# Redesigning a nanobody against a MarR family regulator

The starting design was a 122-residue nanobody (VHH), modelled with all three CDR loops against a MarR family DNA-binding transcriptional regulator from Aquimonas.

Target sequence: MSKRKAEAAANEAADLQAGEMPAGTSRLDELLGLSLRRAESAASEVLAAQLNAHDSTPTRMMALMIVAERPGLKLVDLARALGIARSGAVVLVDELENRGQVKRRPMPGDRRAHSLVATPRGLKVLEKLVDVAKASDDKVFEVLGPRDRQTLLKLLSKIAPLPAA

Starting design: QVQLVESGGGSVQAGGSLRLSCAASGSISYIIEMGWYRQAPGKQRELVAAIHFLGRIEYADFVKGRFTISRDNAKNTVYLQMNSLKPEDTAVYYCKALVYDDDDDDDYYTYWGQGTQVTVSS

Predicted structure:
Amino acid sequence: MSKRKAEAAANEAADLQAGEMPAGTSRLDELLGLSLRRAESAASEVLAAQLNAHDSTPTRMMALMIVAERPGLKLVDLARALGIARSGAVVLVDELENRGQVKRRPMPGDRRAHSLVATPRGLKVLEKLVDVAKASDDKVFEVLGPRDRQTLLKLLSKIAPLPAA
Amino acid sequence: QVQLVESGGGSVQAGGSLRLSCAASGSISYIIEMGWYRQAPGKQRELVAAIHFLGRIEYADFVKGRFTISRDNAKNTVYLQMNSLKPEDTAVYYCKALVYDDDDDDDYYTYWGQGTQVTVSS
């Protein structure tokens, strides 16, 4: 229900903008950017519901994953990687630390900066959440065979490559 | 209390291949990362390849697709397949692991192997 409402709203917004575009504009379902947004909205709804059932959110899971992949990462770098303000990263780290999943450590040479590390509990939680995310992908992308899903991942990685460590 | 044992080093002609292995043993709660570093005489130890516990892999620029890192989680073992070897690859290759050795400790520790010699002749 809400997934289809979100798709309808996105299509209506694109139609409104198309009213100001040059003649010969392609149909909305032939525009890659809008098609990606519709697909992301559908996938995101399912993922968030599954993660909420495991006491997490997509953003908190992403934060935990980044910290786990980069032991010693500074909080400012986490905020940058998530594309959020530093204050939002502080809230996420507090939530993770209160759950025993991440710990702040003082940095040598800069007492006001803290490095972040995932704890063994956090790593075990993250393994479970990765399984949940894979199950969410299986549900959302069921209409794609395994080969098409691999091709899609490759294409997405070309247009949005993961940053270098 | 964690030990890393490398094997598979040796001598090979330029263009040849070697496969290094590193097994971790001891009191291991969680392995965060395992990898390979190398040190040639008179040079600093440098990263060759690393694999993170979620499967993300990093290679040094000089690898240029010639080396492949992989792991067997059941054996706590990491492998480095080295193809198209060059004389400049001659070095001692060290295994590195980033490990929690206690579930209740929030600190991780770096462990190093003793190193295995790789020699590539022209």

All structures and outcomes here are computed predictions, not experimental measurements. Numbering runs sequentially along each chain rather than following an antibody scheme.

In CDR1, Y30 lay against target helix residues L123, K124 and E127. In CDR2, H52, L54 and R56 gathered around the target's E69, while F53 spanned its A68 and L123. In CDR3, Y100 covered the stretch around target P120, Y108 met target P71 and V117, and aspartates reached nearby basic residues.

Each mutant was built on and compared with the incumbent, the best design so far.

## 1. Y100S

The Y100S mutant was predicted to associate about as readily as the incumbent. Tyrosine had hydrogen-bonded to the target's A118 backbone and touched its T119, P120 and L123; serine reached only P120. New packing by binder I32 and F53 may have compensated. Tyrosine was retained.

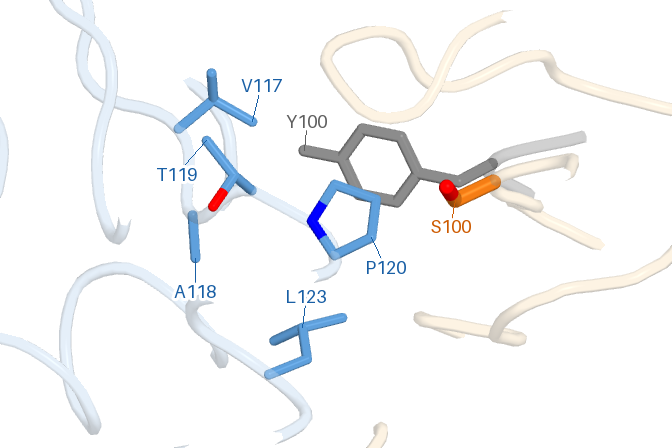
Y100S, with the old side chain gray, the new one orange, and target V117, A118, T119, P120 and L123 blue. The close-ups each come from a single predicted structure, whose polar contacts are dashed; a bond that most other predictions lack is treated as absent in the text.

## 2. L54R

The predicted effect of L54R was unfavorable for binding. Leucine had rested against target E69 and L126, whereas the mutant could not be placed reliably. Despite the nearby glutamate, a long, charged side chain apparently suited this partly nonpolar site poorly.

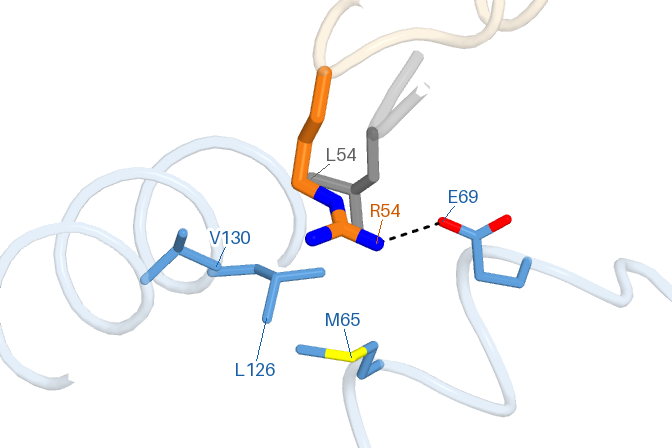
L54R beside target M65, E69, L126 and V130.

## 3. Y30V

Against the target, Y30V was predicted to perform on par with the incumbent. Valine gave up contact with target K124 and the hydrogen bond to E127, settling against P120 and L123. A small nonpolar group seemed sufficient, but the change was not kept.

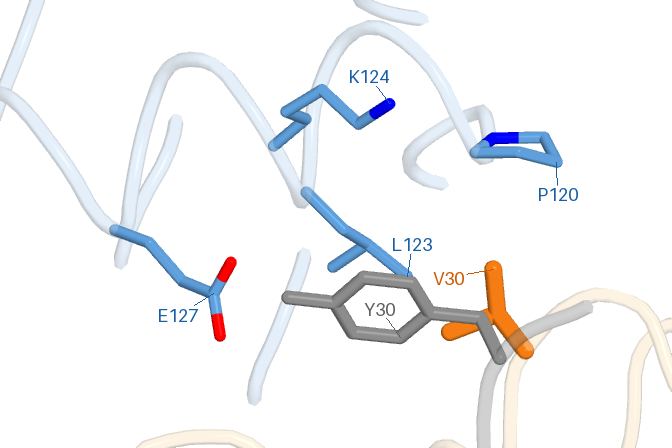
Y30V with target P120, L123, K124 and E127.

## 4. Y30P

Applied to the incumbent, Y30P was roughly neutral for predicted binding. Like valine, proline touched target P120 and L123, again suggesting that tyrosine's hydrogen bond was dispensable. The starting design remained the incumbent.

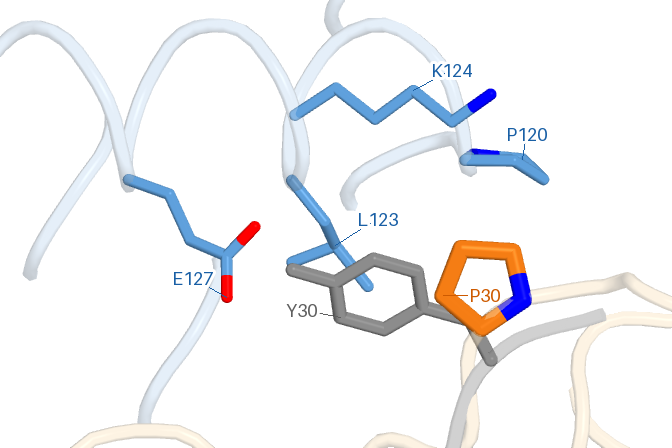
Y30P near target P120, L123, K124 and E127.

## 5. I32L

With I32L present, the binder's hold was expected to tighten. Isoleucine in this CDR1 position had only grazed target A68, P71 and L123, whereas leucine packed against the last two. Binder F53 and L54 also gained contacts, although D103 lost its salt bridge to target K124. Moving the side chain's branch outward probably improved the nonpolar fit. I32L was carried forward.

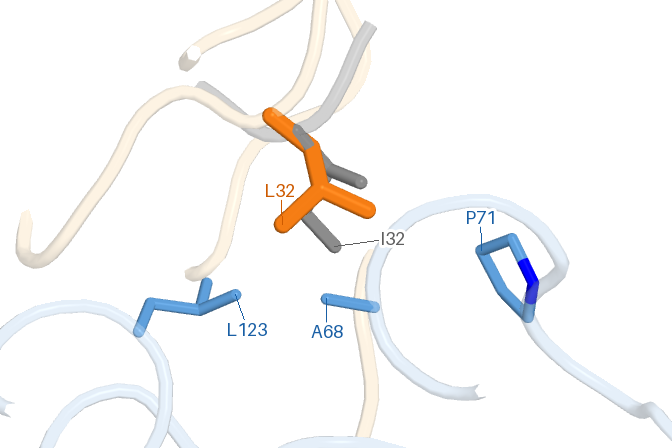
I32L among target A68, P71 and L123.

## 6. L54N

The L54N mutant was predicted to associate far less readily than the incumbent. Leucine had lain along target L126, E127 and V130; with asparagine, no dependable pose emerged. The two residues are similar in size, so polarity was the likely problem.

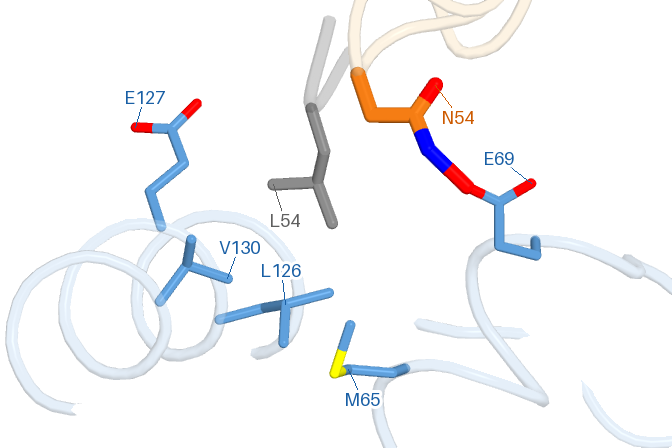
L54N with target M65, E69, L126, E127 and V130.

## 7. D107W

The computed effect of D107W on binding was about neutral. This CDR3 change exchanged a salt bridge to target R105 for packing against G72, R105 and V117. The broad ring may have repaid the lost charge pair, and aspartate stayed.

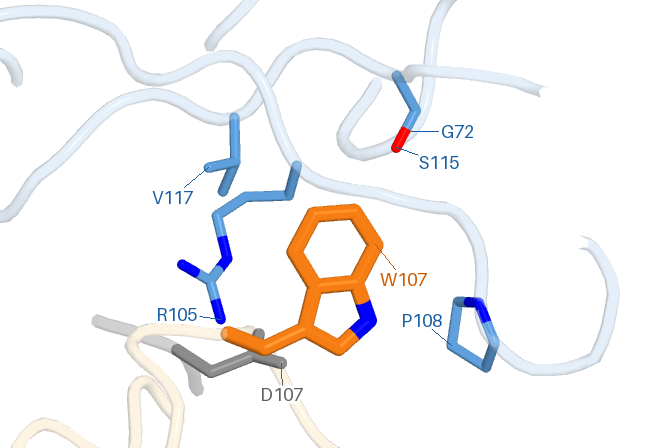
D107W beside target residues including G72, R105, S115 and V117.

## 8. F53Y

F53Y performed far worse than the incumbent in the predictions. Phenylalanine had contacted target A68, L123, L126 and E127, but the mutant had no convincing placement. The added hydroxyl may have lacked room or a hydrogen-bond partner in these largely nonpolar surroundings.

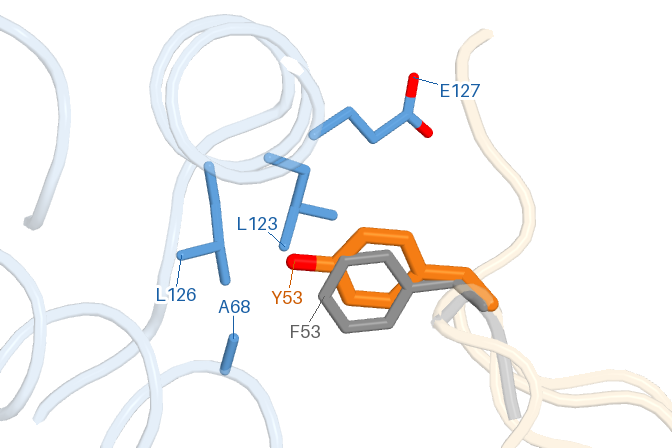
F53Y among target A68, L123, L126 and E127.

## 9. L32A

Applied to the incumbent, L32A strongly disfavored predicted binding. Leucine had reached target P71 and L123, and trimming it to a methyl group left the pose uncertain. Together with I32L, this suggested that the position needed both nonpolar bulk and a suitable shape.

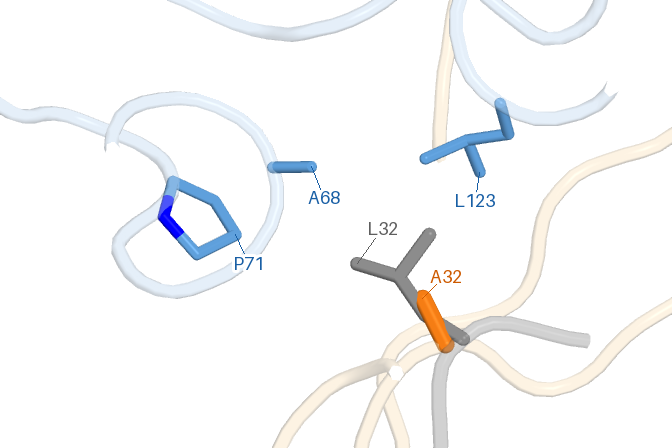
L32A near target A68, P71 and L123.

## 10. F53V

With F53V, the binder's hold was expected to loosen greatly. No reliable complex was obtained. Valine is hydrophobic but was probably too short to span target A68, L123, L126 and E127 as the ring had.

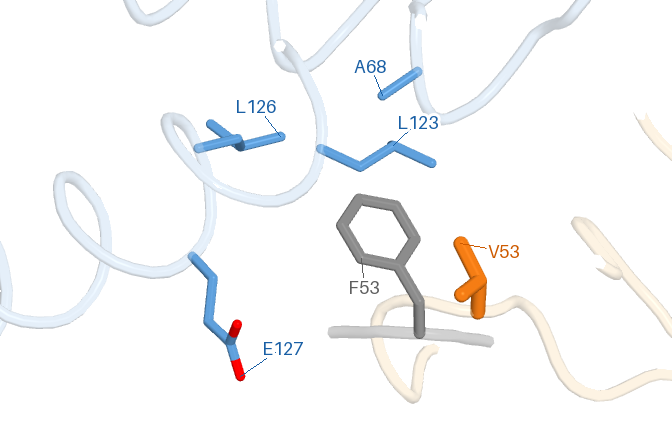
F53V with target A68, L123, L126 and E127.

## 11. Y108P

The Y108P mutant was predicted to associate far more readily than the incumbent. Tyrosine had touched target P71; proline met V117 instead. In CDR2, L54 gained packing against target M65 and E69 and a backbone hydrogen bond to E69, while some contacts with target A68 and E127 disappeared. Proline, smaller and more restrictive of the backbone, may have shaped CDR3 so that CDR2 seated better. Y108P joined I32L in the incumbent.

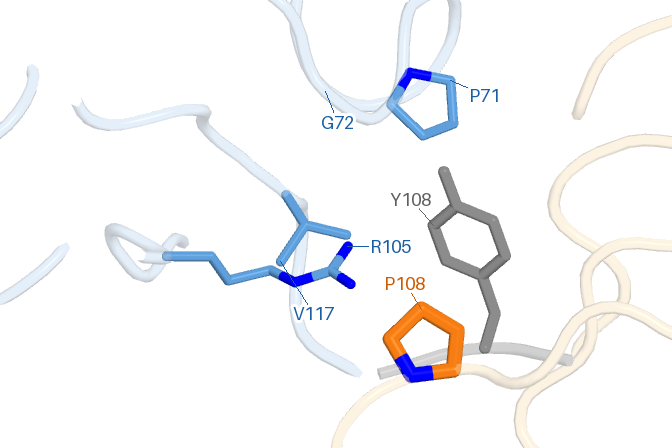
Y108P beside target P71, G72, R105 and V117.

## 12. P108F

The predicted effect of P108F was strongly unfavorable for binding. Phenylalanine left target V117 for P71, the earlier tyrosine's partner, and binder L54 lost its packing and hydrogen bond with target E69. A new salt bridge from binder D106 to target K103 evidently did not compensate. An aromatic ring here appeared to hinder CDR2, and proline stayed.

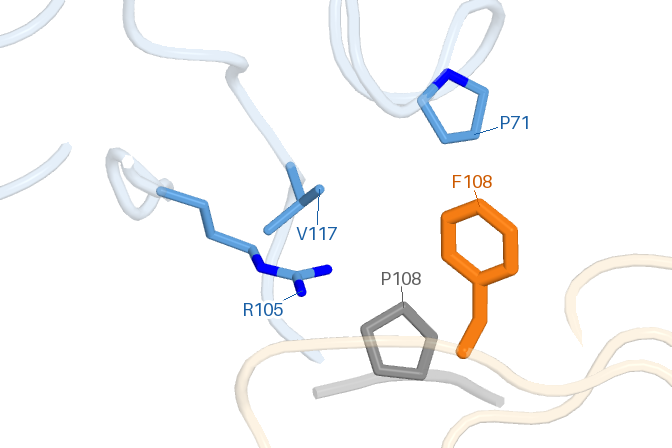
P108F near target P71, R105 and V117.

## 13. R56Y

Against the target, R56Y was predicted to perform far worse than the incumbent. Arginine had made backbone hydrogen bonds with target E69 and packed against E69 and R70, despite R70's like charge. Tyrosine offered only a hydrogen bond to E69, and the binder shifted, gaining CDR1 hydrogen bonds but losing packing by H52 and F53. Arginine probably helped anchor CDR2.

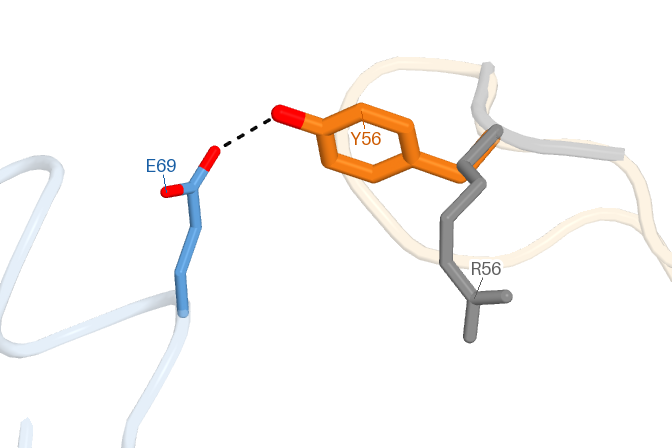
R56Y at target E69, with the old binder laid onto the new pose.

## 14. D106E

Applied to the incumbent, D106E left predicted binding about the same. Aspartate's backbone hydrogen bond to target K103 gave way to a glancing contact, while binder R56 gained a salt bridge to target E69. The lost bond seemed nonessential, and the change was not adopted.

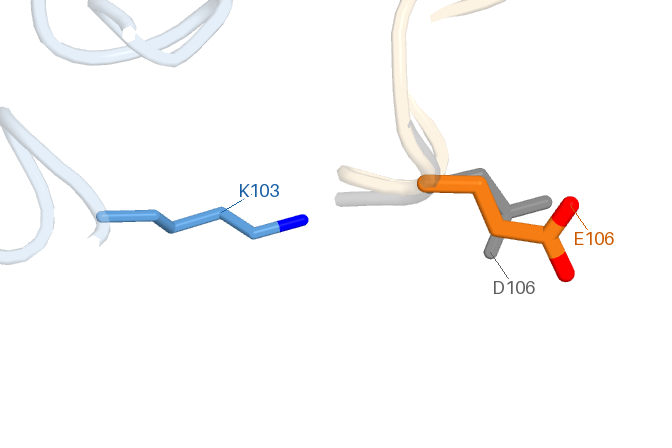
D106E beside target K103.

## 15. L54F

With L54F present, the binder's hold was expected to loosen. Phenylalanine kept the backbone hydrogen bond to target E69 and reached E127 and V130, but lost M65. Binder F53 also lost contact with target L126. Since arginine and asparagine had fared poorly too, the site seemed to prefer leucine's shape as well as its nonpolar character.

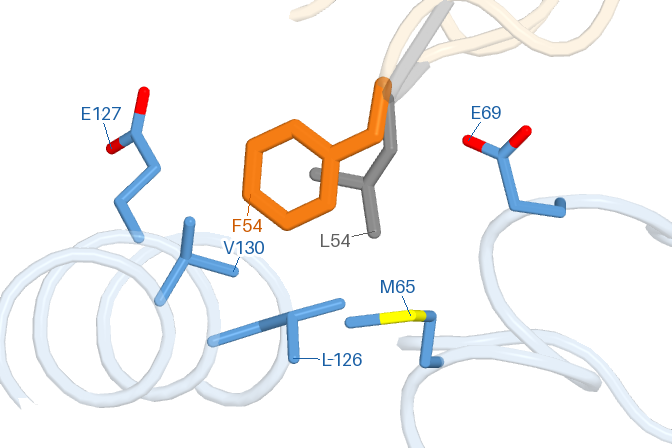
L54F among target M65, E69, L126, E127 and V130.

## 16. H52Y

The H52Y mutant was predicted to associate more readily than the incumbent. Tyrosine preserved histidine's packing against target E69 and extended to P71, while binder E58 gained contact with target A165. The larger ring plausibly covered this surface more fully. H52Y was carried forward.

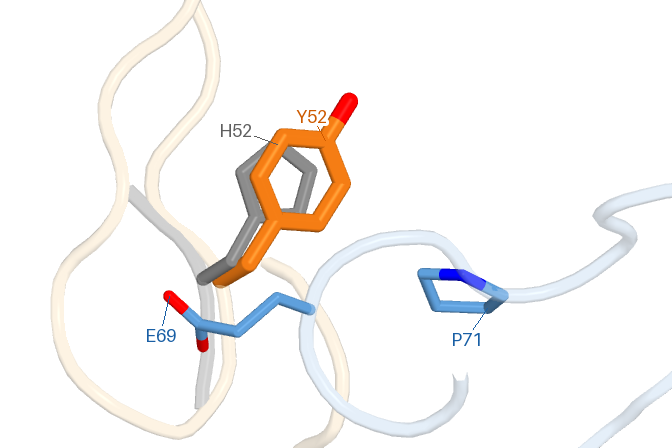
H52Y with target E69 and P71.

## 17. Y30W

The modelled effect of Y30W on binding was roughly neutral. Tryptophan kept target P120 and L123 and added K124 and E127, while binder E58 lost target A165. Enlarging this position made as little difference as shrinking it had, so tyrosine remained.

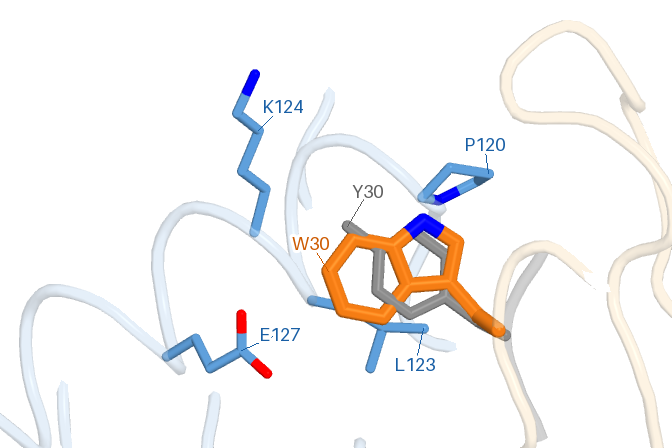
Y30W beside target P120, L123, K124 and E127.

## 18. Y100L

Y100L was predicted to perform worse than the incumbent. Leucine kept target P120 but lost T119, L123 and the hydrogen bond to the A118 backbone. Serine had lost the same contacts without penalty in the starting design, so those losses alone did not explain the result. The change was discarded.

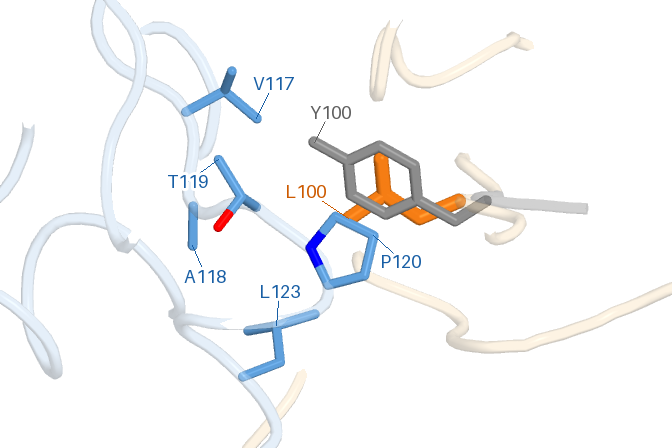
Y100L near target V117, A118, T119, P120 and L123.

## The final design and what the target favors

The best design combined I32L, H52Y and Y108P and was predicted to bind far better than the start.

Final design: QVQLVESGGGSVQAGGSLRLSCAASGSISYILEMGWYRQAPGKQRELVAAIYFLGRIEYADFVKGRFTISRDNAKNTVYLQMNSLKPEDTAVYYCKALVYDDDDDDDPYTYWGQGTQVTVSS

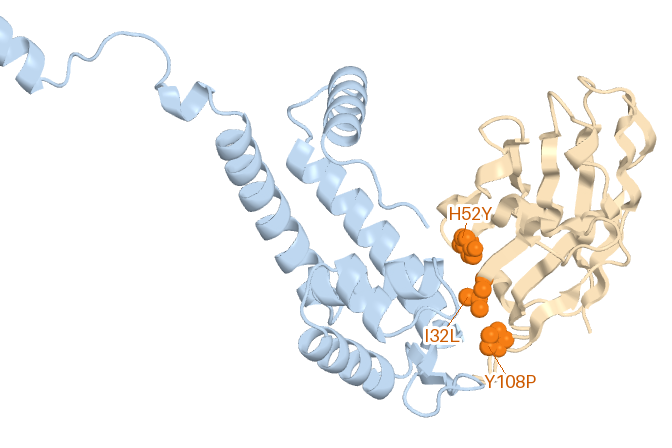
The final complex, with the target pale blue, the binder pale orange and the side chains that differ from the start as orange spheres.

The predictions favor closely fitted nonpolar side chains on the target's helical surface: binder L32 against target L123, F53 across A68, L123 and L126, and L54 against M65, L126 and V130. Around target E69 to P71, they favor a broad tyrosine ring at binder position 52 and a hydrogen-bonding arginine at 56. In CDR3, they favor proline at 108, against target V117, and tyrosine over leucine at 100. Binder positions 30, 106 and 107 tolerated the changes tried.

On the binder, the predictions argue against shrinking L32 or F53, adding a hydroxyl to F53, placing a charged, polar or aromatic residue at 54, exchanging R56 for tyrosine, or putting an aromatic ring at 108.